Reshaping an antibody Fv against a gammaproteobacterial cytoplasmic protein

The target was a small cytoplasmic protein from Gammaproteobacteria. Its site was a charge-rich surface of loops, with contributions from neighbouring helices and strands.

Target sequence: MRIVTKKVFDEATKKYPNDAPSIQRTYKLLRSESFQSPDDLKKALPSLDNFRYKDRWWIIDIAAGNSLRLIAFISFEQQILYVKHITTHAEYDKLCRRYAKEADK

Starting Fv: VH: QVQLVQSGAEVKKPGSSVKVSCKASGYTFTNSYISWVRQAPGQGLEWMGRIDPKYVLKNYAQKFQGRVTITADKSTSTAYMELSSLRSEDTAVYYCARDSDYSLSHFAFAYWGQGTTVTVSS VL: QSVLTQPPSASGTPGQRVTISCSGSSSIIRRNDVNWYQQLPGTAPKLLIYDNNERPRGVPDRFSGSKSGTSASLAISGLQSEDEADYYCAAKGPSRITLVFGGGIKLTVL

All structures were predicted, and every binding change was computed from them rather than measured. Numbering runs sequentially along each chain, without an antibody scheme. Each candidate was built on and compared with the parent, meaning the best design up to that point.

1. Heavy-chain Y33F + light-chain R96E ranked far worse. In the parent, the tyrosine hydrogen-bonded to target D49, while the arginine formed salt bridges with target D49 and D61. The candidate could not be placed reliably, but removing a hydroxyl and reversing a charge beside these acids could both have hurt.

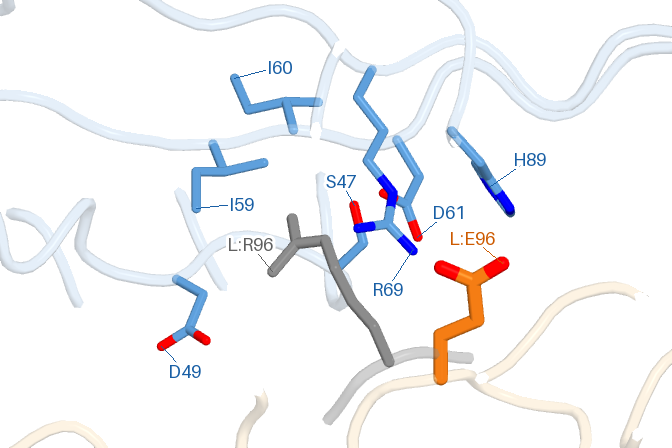
Light-chain R96E overlaid on the parent's pose, with the old side chain gray, the new one orange, and target residues including D49, D61 and R69 blue. Dashes in these pictures mark polar contacts in a single prediction; the text counts only contacts that most of the models share.

2. For heavy-chain Y33F + Y55R + light-chain K92A, predicted affinity was much lower, and the binding geometry was uncertain. Alanine removed a positive charge near target R69. Any relief was presumably outweighed by losing the Y33 hydroxyl or the Y55 ring, which had rested against target N50 and W58.

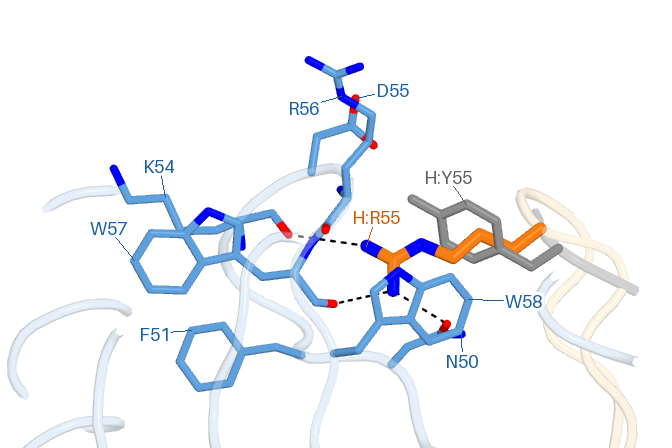
Heavy-chain Y55R with target N50, D55, R56 and W58.

3. Heavy-chain Y55R + L57F + D99Y was predicted to be very harmful. L57 had nestled against target P38, K42 and W58, and D99 had paired with target R52. No dependable pose emerged, leaving crowding near the tryptophan and loss of the salt bridge as plausible causes.

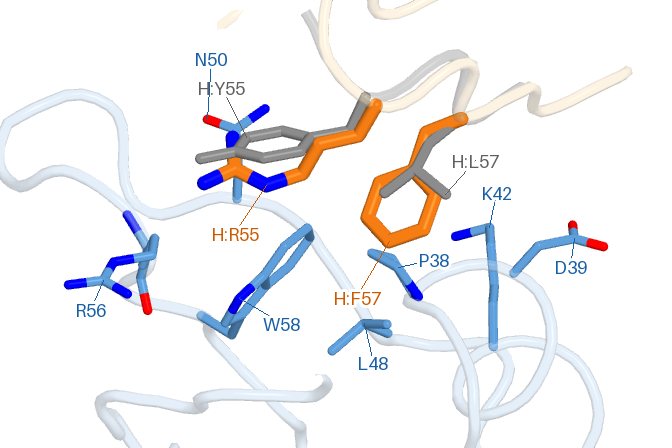
Heavy-chain L57F + Y55R overlaid on the parent's pose, near target P38, K42 and W58.

4. Heavy-chain Y33W + Y55F + light-chain R31L had a strongly negative predicted effect. Both tyrosines lost their hydroxyls, one gaining bulk beside target D49, and leucine could not reproduce the arginine's hydrogen bond to target S67. Without a trustworthy structure, the cause remained open.

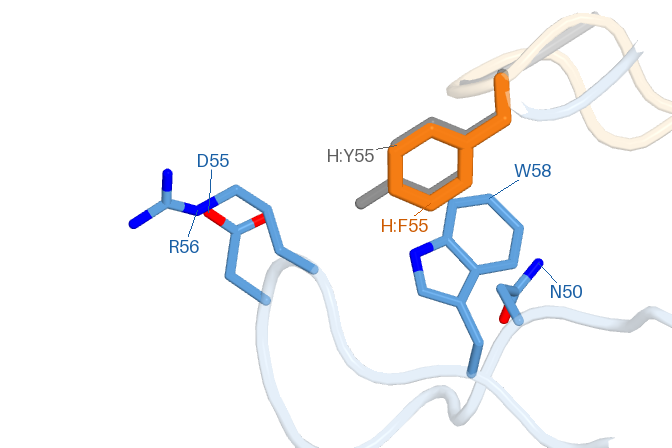
Heavy-chain Y55F overlaid on the parent's pose, beside target N50 and W58.

5. Heavy-chain R50Y + S100G + S103I ranked about the same, so the parent stayed. Tyrosine exchanged the salt bridge to target D49 for a hydrogen bond and packing, suggesting that this acid could accept a neutral donor. G100 lost a backbone hydrogen bond to target R52, and I103 found no lasting partner. Elsewhere, heavy-chain H106 let go of target R52, while heavy-chain N59 gained a hydrogen bond to target K42.

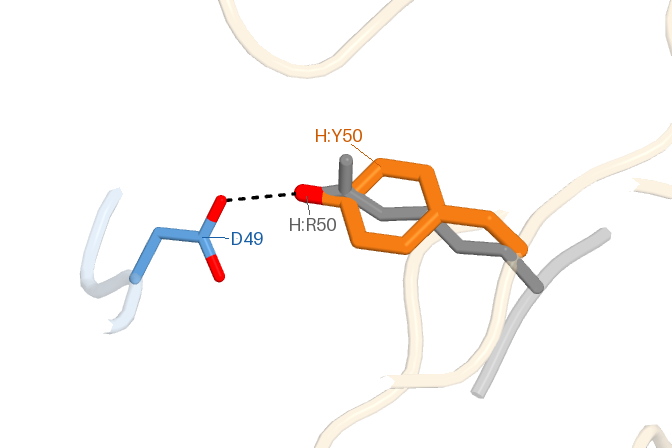
Heavy-chain R50Y beside target D49.

6. With heavy-chain S103D + light-chain R96N, predicted affinity was lower. The serine had only grazed target R52 and Y53, whereas the arginine had made salt bridges that asparagine cannot form. That may have mattered, although the new pose was too uncertain to tell.

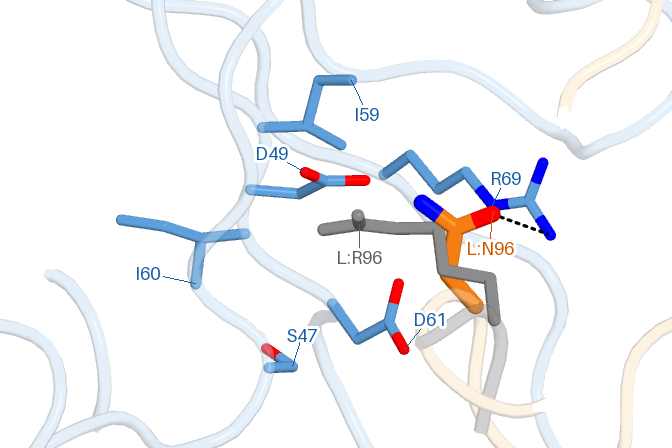
Light-chain R96N with target S47, D49, D61 and R69.

7. Heavy-chain D101P + light-chain R31L + D33N ranked better and became the parent. Asparagine removed a negative charge close to target D93, plausibly easing repulsion. Position 31 traded its hydrogen bond to target S67 for a backbone one to target H89, and the proline made only glancing contact. No replacement could be credited individually.

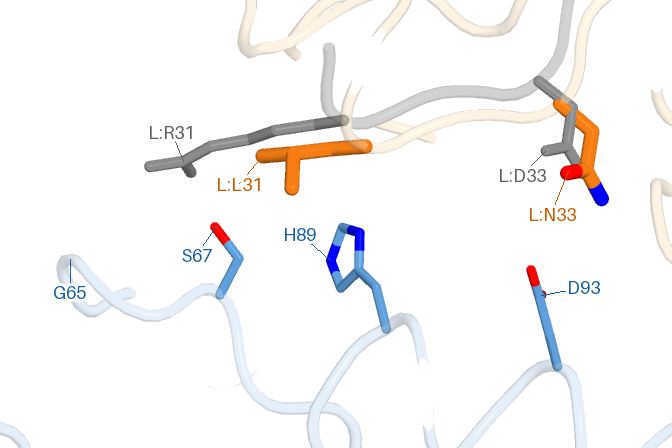
Light-chain R31L + D33N near target S67, H89 and D93.

8. The predicted effect of heavy-chain K54I + light-chain I97W was strongly negative. Isoleucine could not retain the lysine's salt bridge to target D55, and tryptophan may have been too large where I97 had met target S47. No reliable pose was available to check this.

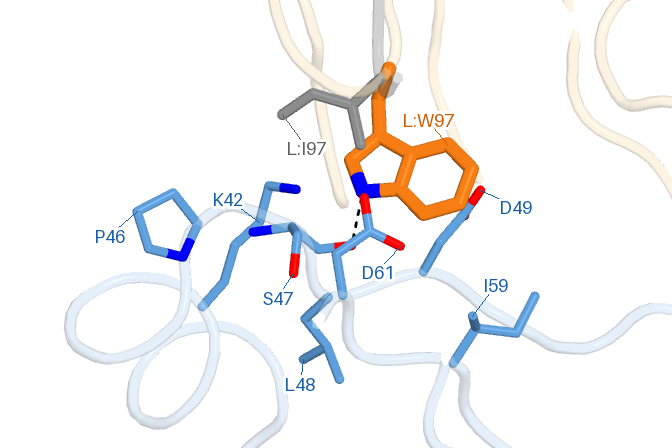
Light-chain I97W with target P46, S47, L48 and D49.

9. Heavy-chain Y55L + S105W + H106D ranked far worse and gave no convincing pose. Y55 had lain against target P38, N50 and W58, and H106 had both packed against and hydrogen-bonded to target R52. S105 had lacked a steady partner. Offering the arginine an acid apparently did not compensate for the lost rings or added bulk.

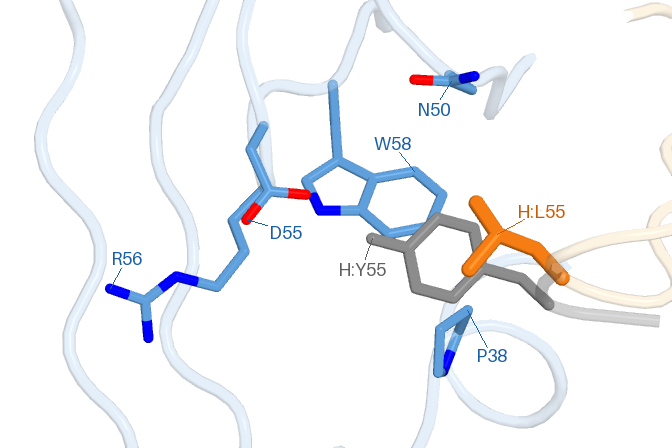
Heavy-chain Y55L beside target P38, N50 and W58.

10. Heavy-chain K58T + light-chain I97V gave higher predicted affinity, and both were carried forward. Threonine removed a positive charge near target K42, and a backbone hydrogen bond to that lysine appeared. The smaller valine touched target D49 as well as S47, perhaps fitting this loop more comfortably. Light-chain L31 also gained a backbone hydrogen bond to target R69.

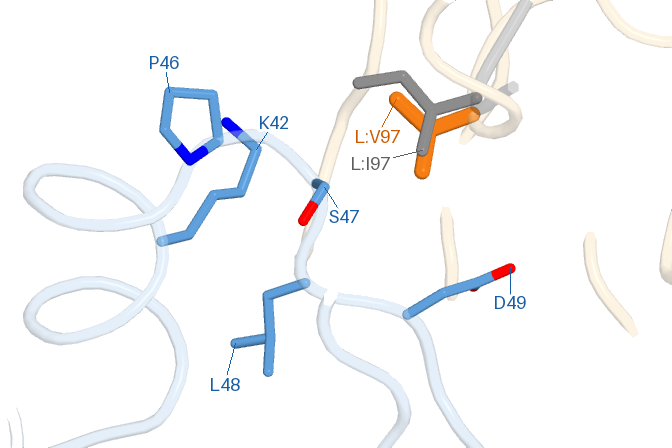
Light-chain I97V with target S47, L48 and D49.

11. Heavy-chain R50N + L57Y + D99R was predicted to be severely harmful. It removed the charges that had paired with target D49 and R52, and enlarged the leucine lying against target W58. R99 may also have repelled target R52, though the complex could not be modelled confidently.

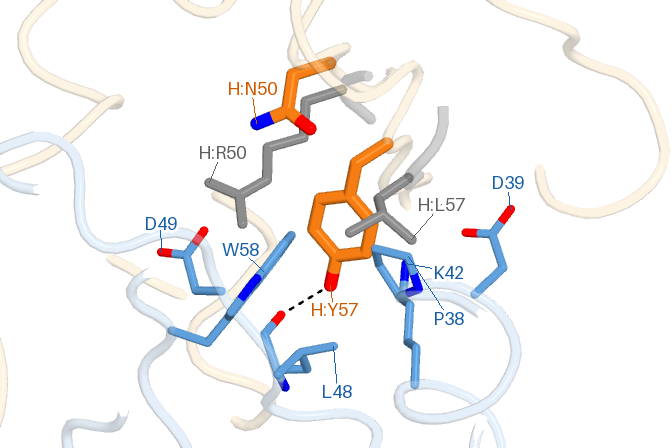
Heavy-chain L57Y + R50N near target P38, K42, D49 and W58.

12. Heavy-chain S100N + Y102F + light-chain R96T was predicted to be helpful and supplied the next parent. The arginine had paired with target D61 but sat close to the like-charged target R69. Threonine kept the packing against D61 and hydrogen-bonded to it, plausibly satisfying the acid without that repulsion. N100 retained the backbone bond to target R52 and F102 stayed out of steady contact, though either could have contributed.

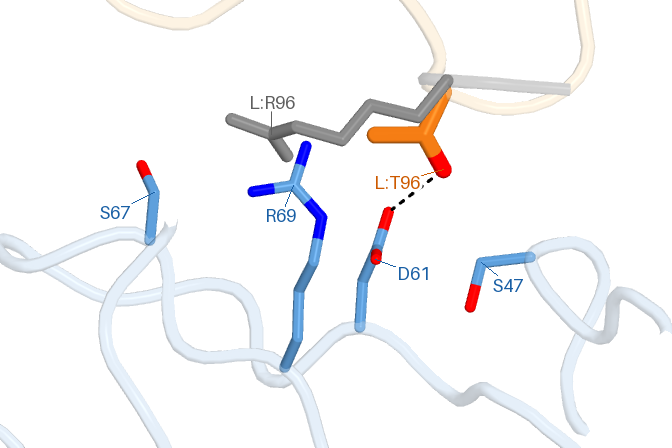
Light-chain R96T with target S47, D61, S67 and R69.

13. Heavy-chain T58K + light-chain L31S + T96Y ranked worse. Tyrosine still touched target D61 but hydrogen-bonded to target S67 instead, possibly a poor exchange. S31 gained backbone hydrogen bonds to target R69 and H89 without rescuing the candidate. Position 58 only brushed target K42, before and after.

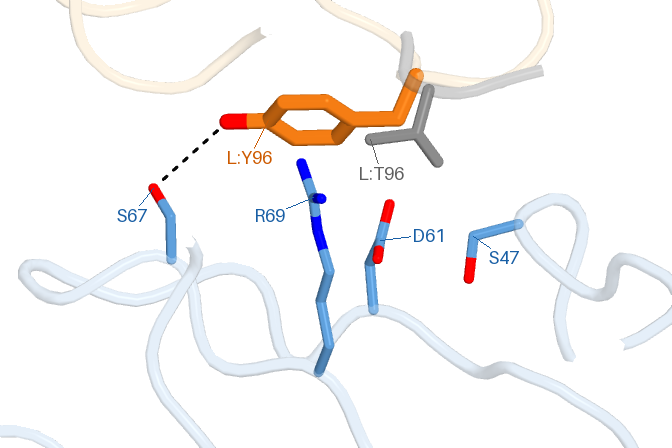
Light-chain T96Y beside target D61, S67 and R69.

14. Predicted affinity for heavy-chain Y55I + N100Y + light-chain E54D was far lower. I55 still met target P38 and W58, Y100 kept the backbone bond to target R52, and D54 gained a salt bridge to target R97. However, heavy-chain L57 lost its packing against target P38, D39 and W58, suggesting that Y55 had helped seat its neighbour.

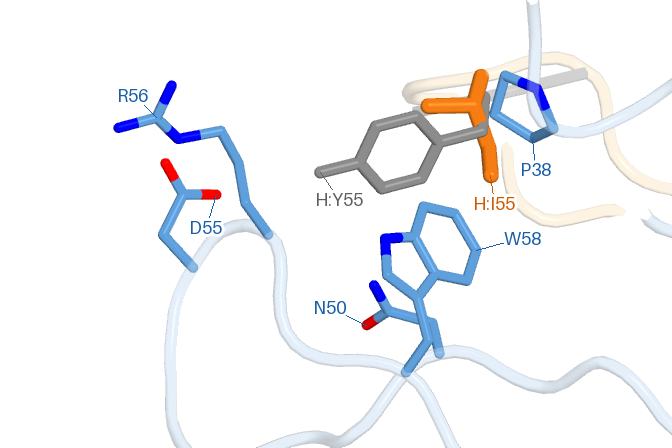
Heavy-chain Y55I with target P38, N50 and W58.

15. Heavy-chain N100S + H106Y + light-chain V97P had a negative predicted effect. S100 and P97 preserved the existing contacts, while Y106 packed more broadly across target D49, N50 and R52. The cost may have arisen elsewhere: despite other gains, heavy-chain Y33 and light-chain T96 lost hydrogen bonds to target N50 and D61, respectively, and heavy-chain L104 left target D93.

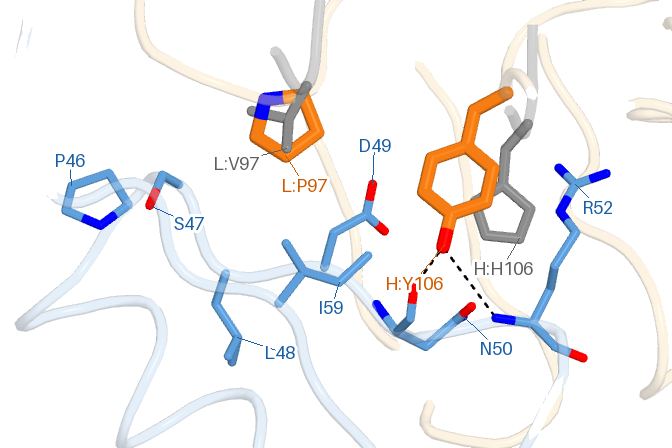
Heavy-chain H106Y + light-chain V97P near target S47, D49, N50 and R52.

16. Light-chain R30E + T96E was predicted to be harmful. E96 formed a salt bridge with target R69, but replaced the hydrogen bond to target D61 with a like-charge encounter. This looked like the mirror image of arginine's difficulty there. Position 30 lost only a faint contact with target H89.

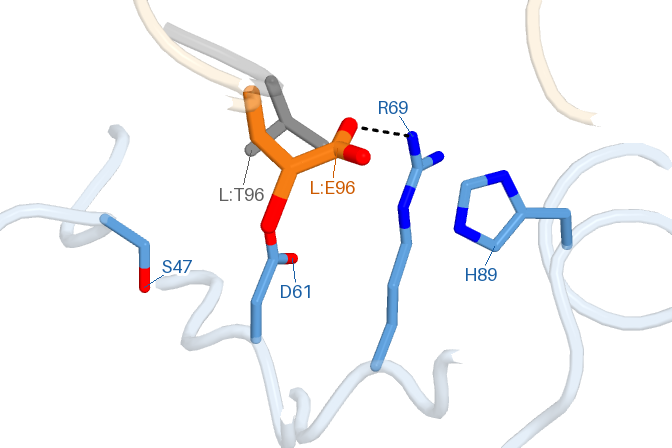
Light-chain T96E with target S47, D61, R69 and H89.

17. Heavy-chain T58Y + light-chain L31T was predicted to be harmless but offered no clear gain, so it was not kept. Tyrosine, like threonine, scarcely reached target K42, and T31 added a backbone hydrogen bond to target R69. Both positions seemed fairly permissive.

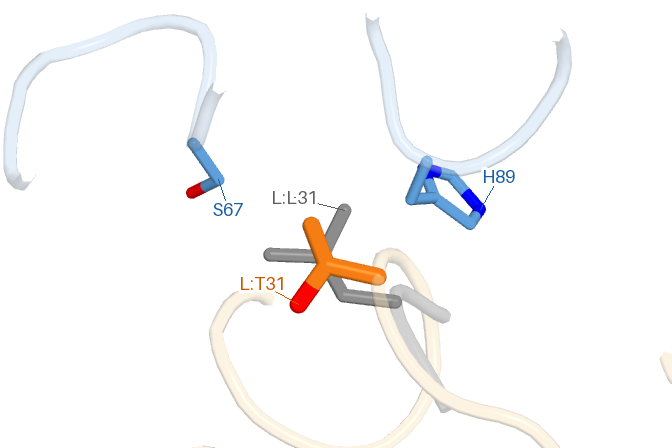
Light-chain L31T beside target S67 and H89.

The best design overall was candidate 12, which ranked far better than the start and had a moderately confident predicted interface. It carried heavy-chain K58T + S100N + D101P + Y102F and light-chain R31L + D33N + R96T + I97V.

Final Fv: VH: QVQLVQSGAEVKKPGSSVKVSCKASGYTFTNSYISWVRQAPGQGLEWMGRIDPKYVLTNYAQKFQGRVTITADKSTSTAYMELSSLRSEDTAVYYCARDNPFSLSHFAFAYWGQGTTVTVSS VL: QSVLTQPPSASGTPGQRVTISCSGSSSIIRLNNVNWYQQLPGTAPKLLIYDNNERPRGVPDRFSGSKSGTSASLAISGLQSEDEADYYCAAKGPSTVTLVFGGGIKLTVL

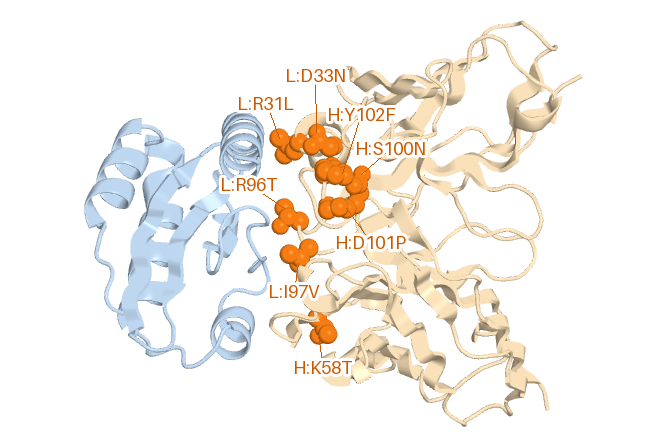
The final complex, with the target pale blue, the binder pale orange, and side chains differing from the start as orange spheres.

Because replacements always came in groups, what this target wanted at each position remains an inference. The predictions favored an interface carried mainly by the heavy chain, with charges matched to the target's: K54 against target D55, and D99 against target R52. Target D49 suited hydrogen-bond donors, namely tyrosine at heavy-chain 33 and arginine, or possibly tyrosine, at 50. Heavy-chain Y55 and L57 covered the patch around target P38 and W58, and every candidate altering either ranked far worse. In the third heavy-chain loop, H106 and backbone hydrogen bonds held target R52, while L104, never varied, lay against target D93, C96 and R97.

On the light chain, the predictions favored modest, neutral side chains: asparagine at 33 near target D93, valine at 97 against target S47 and D49, and threonine at 96 beside target D61 and R69. Neutrality alone was no guarantee at 96, since candidates with asparagine or tyrosine also ranked worse than their parents. The predictions argued against unmatched charge, extra bulk at light-chain 96 and 97, and gaining new contacts at the expense of established packing and hydrogen bonds.